Substitutions in a minibinder against a Bacteroidota four-helix bundle protein

The target was a four-helix bundle protein from Bacteroidota, possibly a single domain of it: MKKFETSENLQKSVLNIMFVMQENYSHYPEYKTIMMSLTTVSKELNLIRIKEITGELEASQGKIKNVPGTD

The starting design was a 74-residue minibinder: SREELIAEAYKNVEEGHARIVKRMEKSFDEIEAMIEAGKSKEEVSKAIKDFPIWLVKQLIQQMDDLSEFEAALN

Modelled complex:
């Protein structure tokens, strides 16, 4: 039940970044690319949530770029 | 079935994202066209401000759809 709160908090963080971009950075040429990228991040978070809901979370599936600390 | 609900959830996320991206590209193209056509700064500013409101509503709807999917599985 409470495992999915972190995914929702990440989605809320994405939305907050979008609002900050709109408020302060909409005239920058990077604005379009950033908003498109944030939308893709939201999609990927939705895919993760489906796996958490279904219990399909597998340790081996999530390790392709799992490097918590790079020197 | 459970398998059908899961497949539907993945399909809805993928298709929803594709539709959102397509409309985002159209919106940016329309704003660029307004600037090139010499539309007033007021008209352009309104279009720029309305876009993120629409986008956020779409993303929230997808989050709600996943909550309904969770309820359907339980």
């Amino acid at each position: 039940m409470k495992k999915f709160e972190t995914s929702e908090n990440l989605q809320k963080s994405v939305l907050n970044i979008m609002f900050v971009m709109q408020e302060n950075y909409s005239h920058y040429p990077e604005y379009k690319t950033i908003m498109m990228s944030l939308t893709t991040v939201s999609k990927e978070l939705n895919l993760i949530r489906i796996k958490e809901i279904t219990g399909e979370l597998e340790a081996s599936q999530g390790k392709i770029k799992n490097v918590p600390g790079t020197d | 079935s459970r398998e059908e609900l899961i497949a539907e959830a993945y399909k809805n996320v993928e298709e929803g994202h594709a539709r959102i991206v397509k409309r985002m590209e159209k919106s940016f193209d329309e704003i660029e066209a307004m600037i090139e056509a010499g539309k007033s700064k007021e008209e352009v500013s309104k279009a720029i401000k309305d876009f993120p409101i629409w986008l956020v509503k779409q993303l929230i709807q997808q989050m709600d759809d996943l909550s309904e999917f969770e309820a359907a599985l339980n």

Two binder helices lay against a mostly helical target surface. Helix 1 ran from target T54 past I50, L47 and K43 to M36 and Y31. Helix 2 returned along target Q22, M18 and L15 and ended by R49 and I53. All structures and outcomes here came from computational prediction, and none was measured.

V13D+I20L+E25F was expected to hurt badly, and no reliable pose emerged. In helix 1, V13 had rested on target N46 and L47, E25 on target M36, and I20 had grazed target T39. Burying aspartate's charge against leucine may have been costly, though the substitutions were not tested separately.

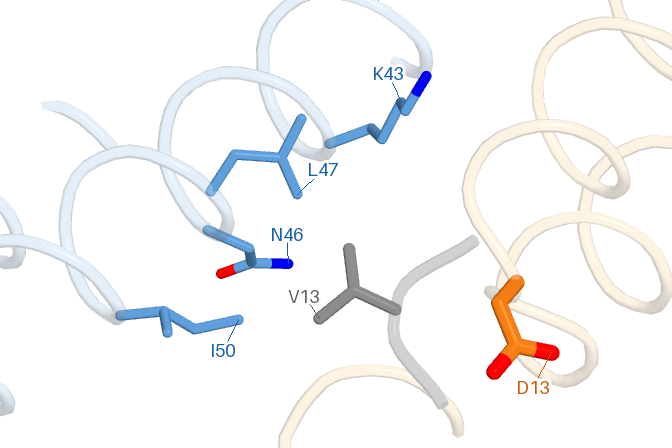
V13D overlaid on the earlier pose near target K43, N46, L47 and I50, with the old side chain gray, the new one orange and target residues blue. The close-ups each come from a single predicted structure, whose polar contacts are dashed; the discussion ignores those that don't recur across predictions.

F28P+L59F lowered predicted affinity. F28 had covered target Y31, K32 and M36, whereas proline made no lasting contact and probably strained helix 1. F59 kept leucine's contacts with target L15, M18 and S42 and added V14, but binder M63 lost target Q11.

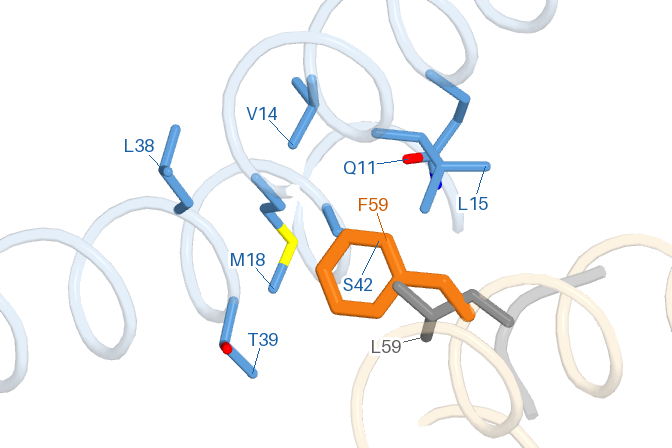
L59F among target Q11, V14, L15, M18, L38, T39 and S42.

With F28W+F51L, predicted binding was essentially unchanged. Tryptophan still lay on target Y31 and K32 but lost M36, while leucine gave up only a marginal contact with target Y31. Another aromatic ring appeared acceptable at position 28.

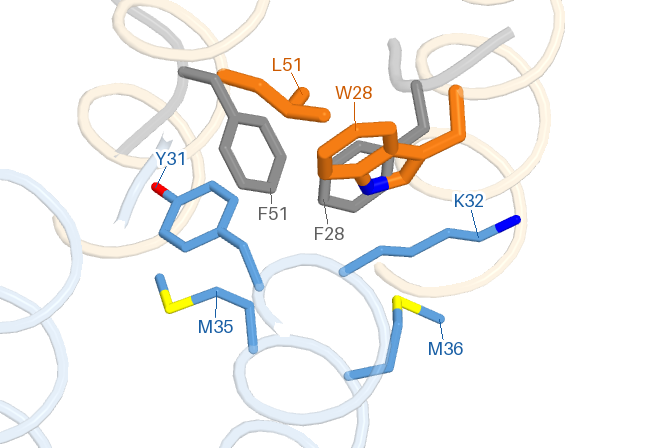
F28W+F51L beside target Y31, K32, M35 and M36.

Predicted affinity was far lower for V13Y+F28D+L55W. Y13 hydrogen-bonded to target N46 and touched I50 instead of L47, D28 traded aromatic packing for a salt bridge to target K32, and W55 lost leucine's contact with target M18. The binder shifted, and its E14 parted from target K43. The new polar bonds apparently could not replace the original fit.

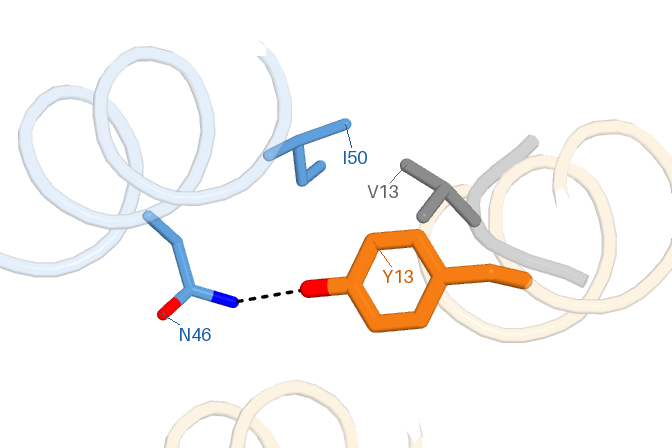
V13Y by target N46 and I50, with the old binder overlaid on the new pose.

S45D+F51L+D65N improved predicted binding and became the best design so far. In helix 2, D45 just reached target H27, L51 lost phenylalanine's slight contact with target Y31, and position 65 stayed clear of the target. These contacts did not explain the gain.

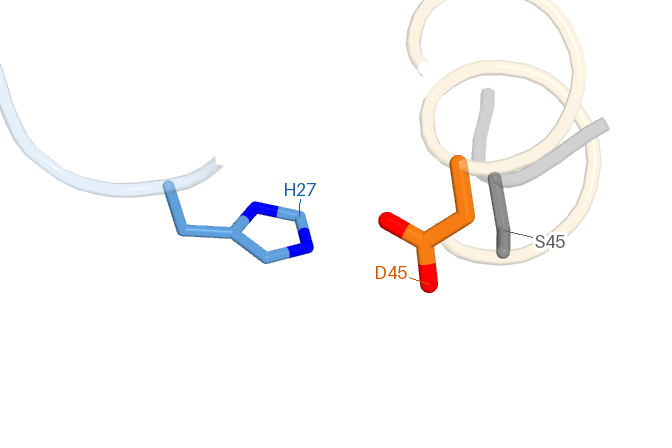
S45D near target H27.

Adding R23H+K49N raised predicted affinity, and both substitutions were carried forward. K49 had only brushed target Q22, whereas the shorter asparagine hydrogen-bonded to it, a natural pairing of amides. Position 23 made no stable contact before or after, and binder E25 gained a salt bridge to target K32. The hydrogen bond was a plausible contributor, but was not isolated.

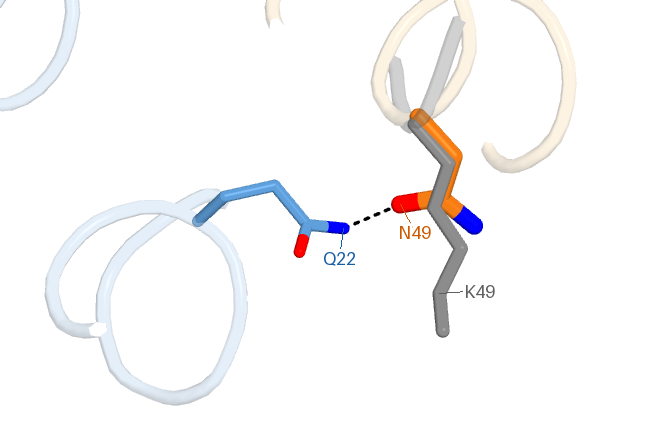
K49N beside target Q22.

A9P+E14A+E70D sharply reduced predicted binding, leaving no trustworthy pose. A9 had sat against target I50, and proline there could distort helix 1. Alanine removed the charge that E14 paired with target K43, while aspartate shortened the side chain that had reached target R49 and I53.

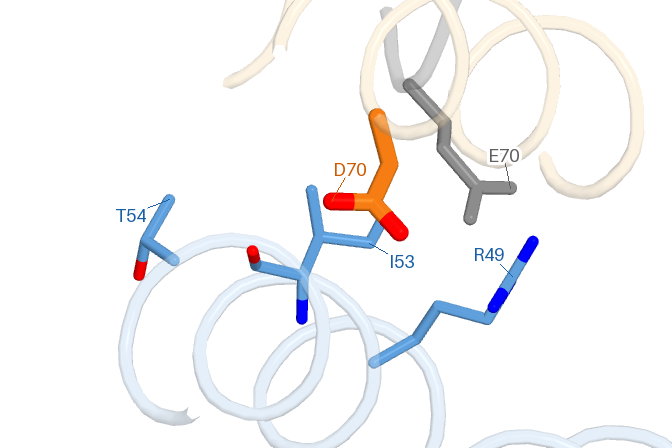
E70D overlaid on the earlier pose near target R49, I53 and T54.

F28I+E70F was expected to hurt considerably. I28 kept target K32 but lost Y31, and nearby binder M24 lost target M35 and T39. F70 packed on target I50, I53 and T54 but gave up the salt bridge to R49. The extra nonpolar contact seemed a poor exchange for the ring at one end and the charge at the other.

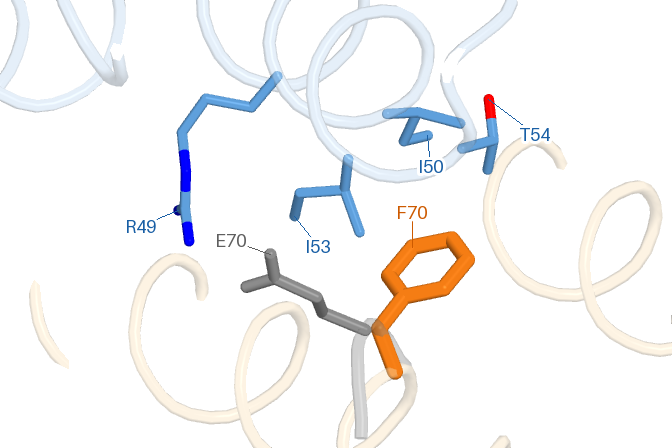
E70F among target R49, I50, I53 and T54.

For F28Y+V56P+E70R, predicted affinity was also much lower. Tyrosine preserved the contacts with target Y31 and K32. P56 put a proline inside helix 2, keeping target F19 but exchanging L15 for Q22. R70 paired with target E56 yet brought positive charge close to R49. Helix strain and repulsion were likelier causes than the tyrosine.

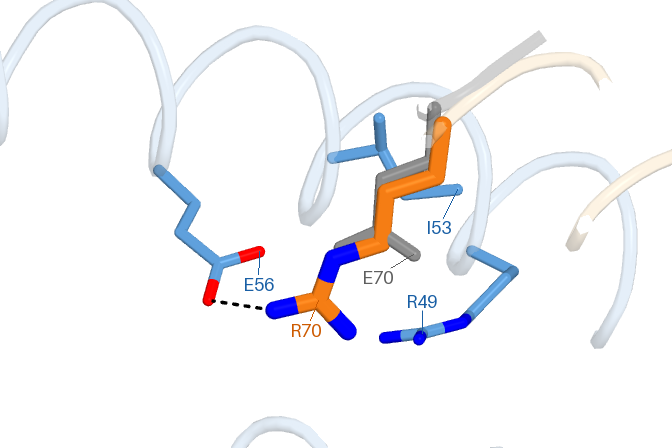
E70R near target R49, I53 and E56.

E14Y alone greatly reduced predicted binding, and the binder could not be placed with confidence. A neutral ring could not maintain glutamate's salt bridge to target K43, which may have helped anchor this version of the design.

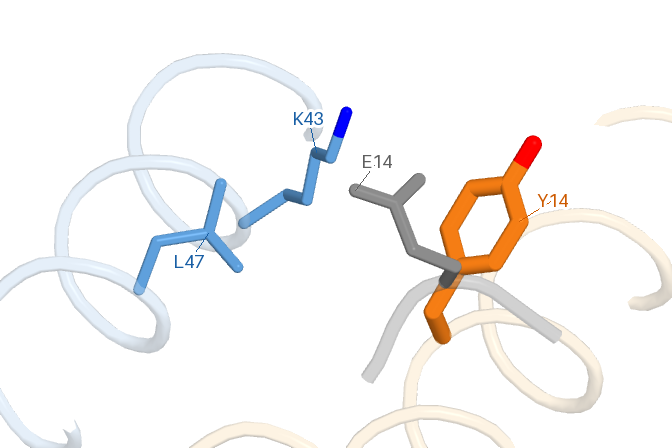
E14Y overlaid on the earlier pose beside target K43 and L47.

R2K+I48A+F69W left predicted affinity about level. R2 had by then only skimmed target T54, L57 and E58, and I48 target S26, so their replacements lost little by making no contact. W69 covered target I50, I53 and T54 as phenylalanine had, suggesting room for a larger ring.

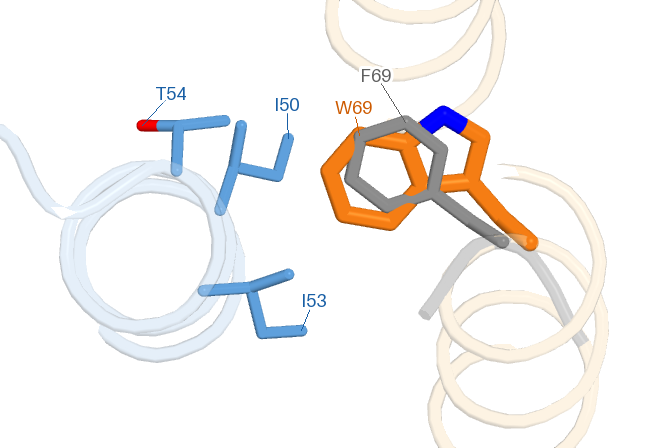
F69W against target I50, I53 and T54.

E8A was expected neither to help nor to hurt. Neither side chain engaged the target from this helix 1 position. The salt bridge from binder E25 to target K32 disappeared, suggesting that it mattered little.

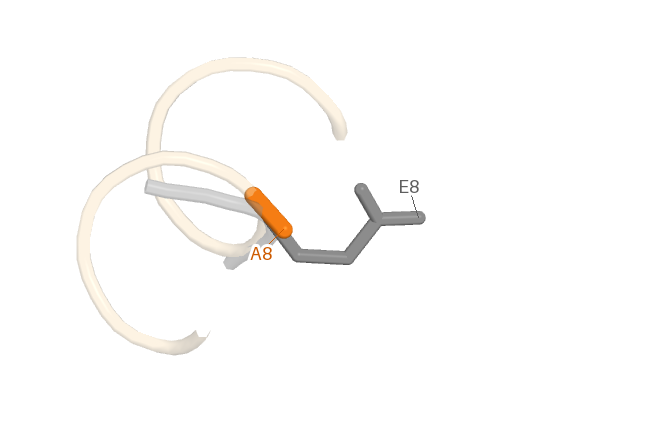
E8A, with no target residue close enough to draw.

Predicted binding was improved by P52F, which joined the best design so far. Proline had touched only target Q22, while phenylalanine also reached M18, F19 and M35, and binder I48 settled against target Y31. The ring probably filled a hydrophobic patch that proline left open, and removing proline may also have steadied helix 2. The gain came even though binder V56 lost target L15.

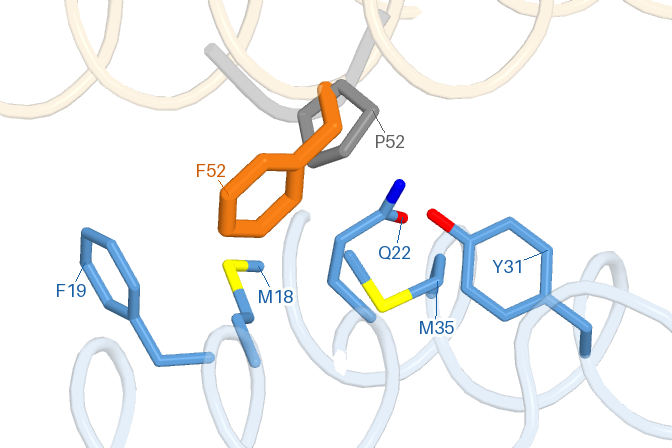
P52F among target M18, F19, Q22, Y31 and M35.

Y10F+I48G+F69M made no clear difference to predicted affinity. F10 retained target L47 and I50 and added K51, so the tyrosine hydroxyl looked dispensable. G48 lost target Y31, and M69 held target I50 and I53 but not T54.

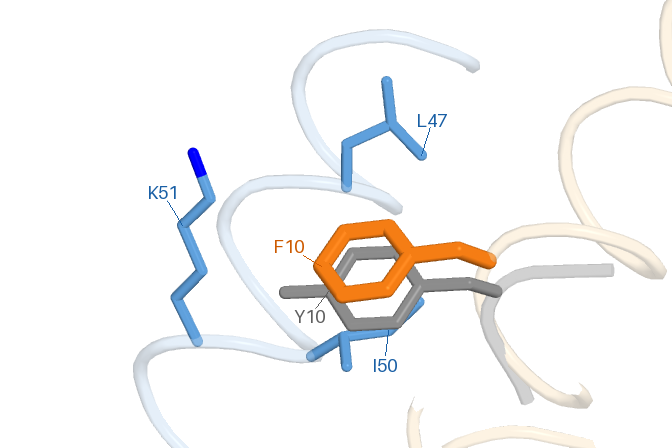
Y10F beside target L47, I50 and K51.

Predicted binding held steady with E14D+E32G+F69L. The shorter D14 still formed the salt bridge to target K43, and G32 shed only a faint contact with target K32. L69, like methionine, stayed on target I50 and I53, which suggested that this patch did not require an aromatic partner.

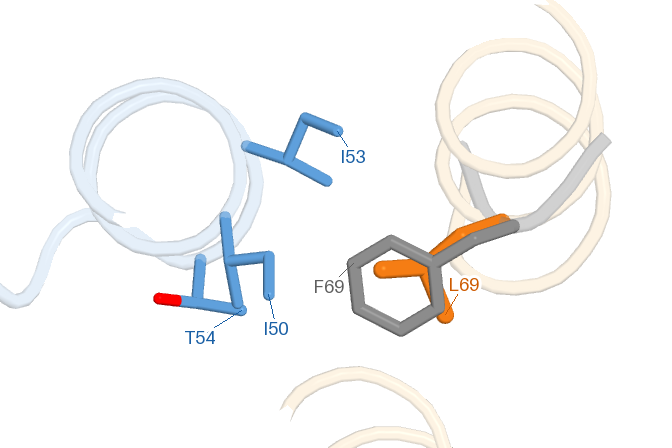
F69L by target I50, I53 and T54.

E14W left predicted affinity roughly unchanged. The salt bridge vanished, but tryptophan lay against target K43 and L47. Packing on those side chains may have compensated for the missing charge.

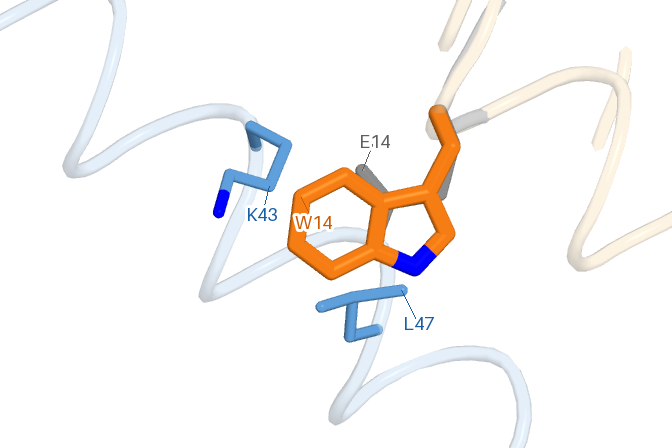
E14W against target K43 and L47.

E14Y+D45S+S67D was likewise neutral for predicted binding. Y14 packed on target L47 in place of the K43 salt bridge, and position 45 made no lasting contact either way. D67 gained a salt bridge to target R49 but approached the like-charged target E8. Tyrosine's contrast with its earlier result might have reflected support from binder F52 or the accompanying substitutions.

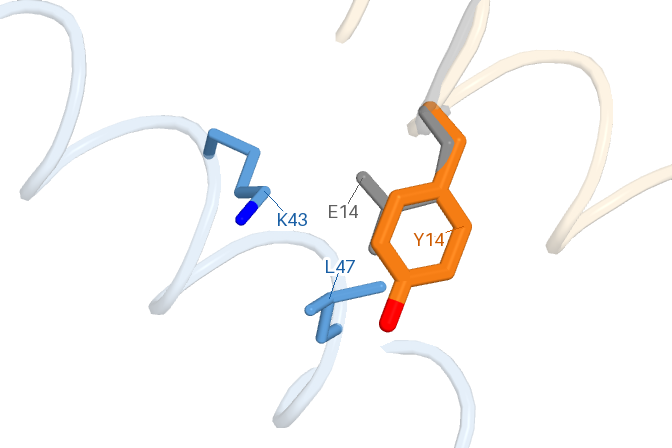
E14Y beside target K43 and L47.

The best design overall carried R23H+S45D+K49N+F51L+P52F+D65N, with a confidently modelled interface and far higher predicted affinity than the start: SREELIAEAYKNVEEGHARIVKHMEKSFDEIEAMIEAGKSKEEVDKAINDLFIWLVKQLIQQMDNLSEFEAALN

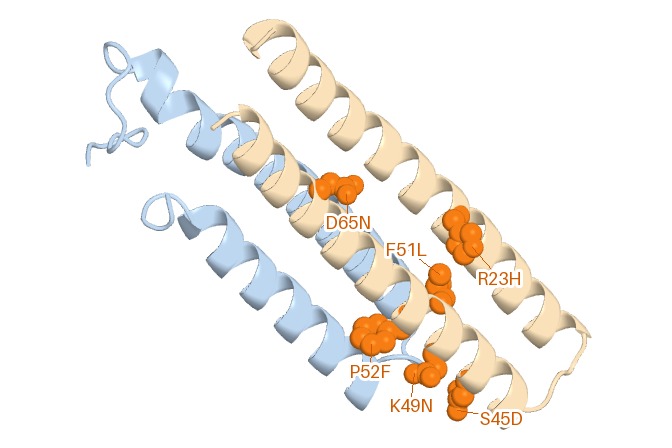
The final complex, with the target pale blue, the binder pale orange and side chains differing from the start as orange spheres.

The predictions favored broad nonpolar packing with a few polar partners. The clearest gain was phenylalanine at binder position 52, against target M18, F19, Q22 and M35, with L55, V56 and L59 extending that surface. Along helix 1, the favored design kept small A9 and V13 near target I50 and L47, H17 by target T39, M24 on target M35 and M36, and an aromatic residue at 28 over target Y31 and K32. Binder L66 and position 69 covered target I50, and 69 accepted aromatic or aliphatic side chains.

Among polar groups, the predictions favored asparagine at binder 49 for target Q22 and glutamate at 70 for target R49. An acid at 14 suited target K43, although aromatic rings were tolerated there once F52 was present. They disfavored new prolines within the helices, charge or bulk at 13, nonaromatic residues at 28 and replacement of E70, with the caution that each of these was seen only alongside other substitutions.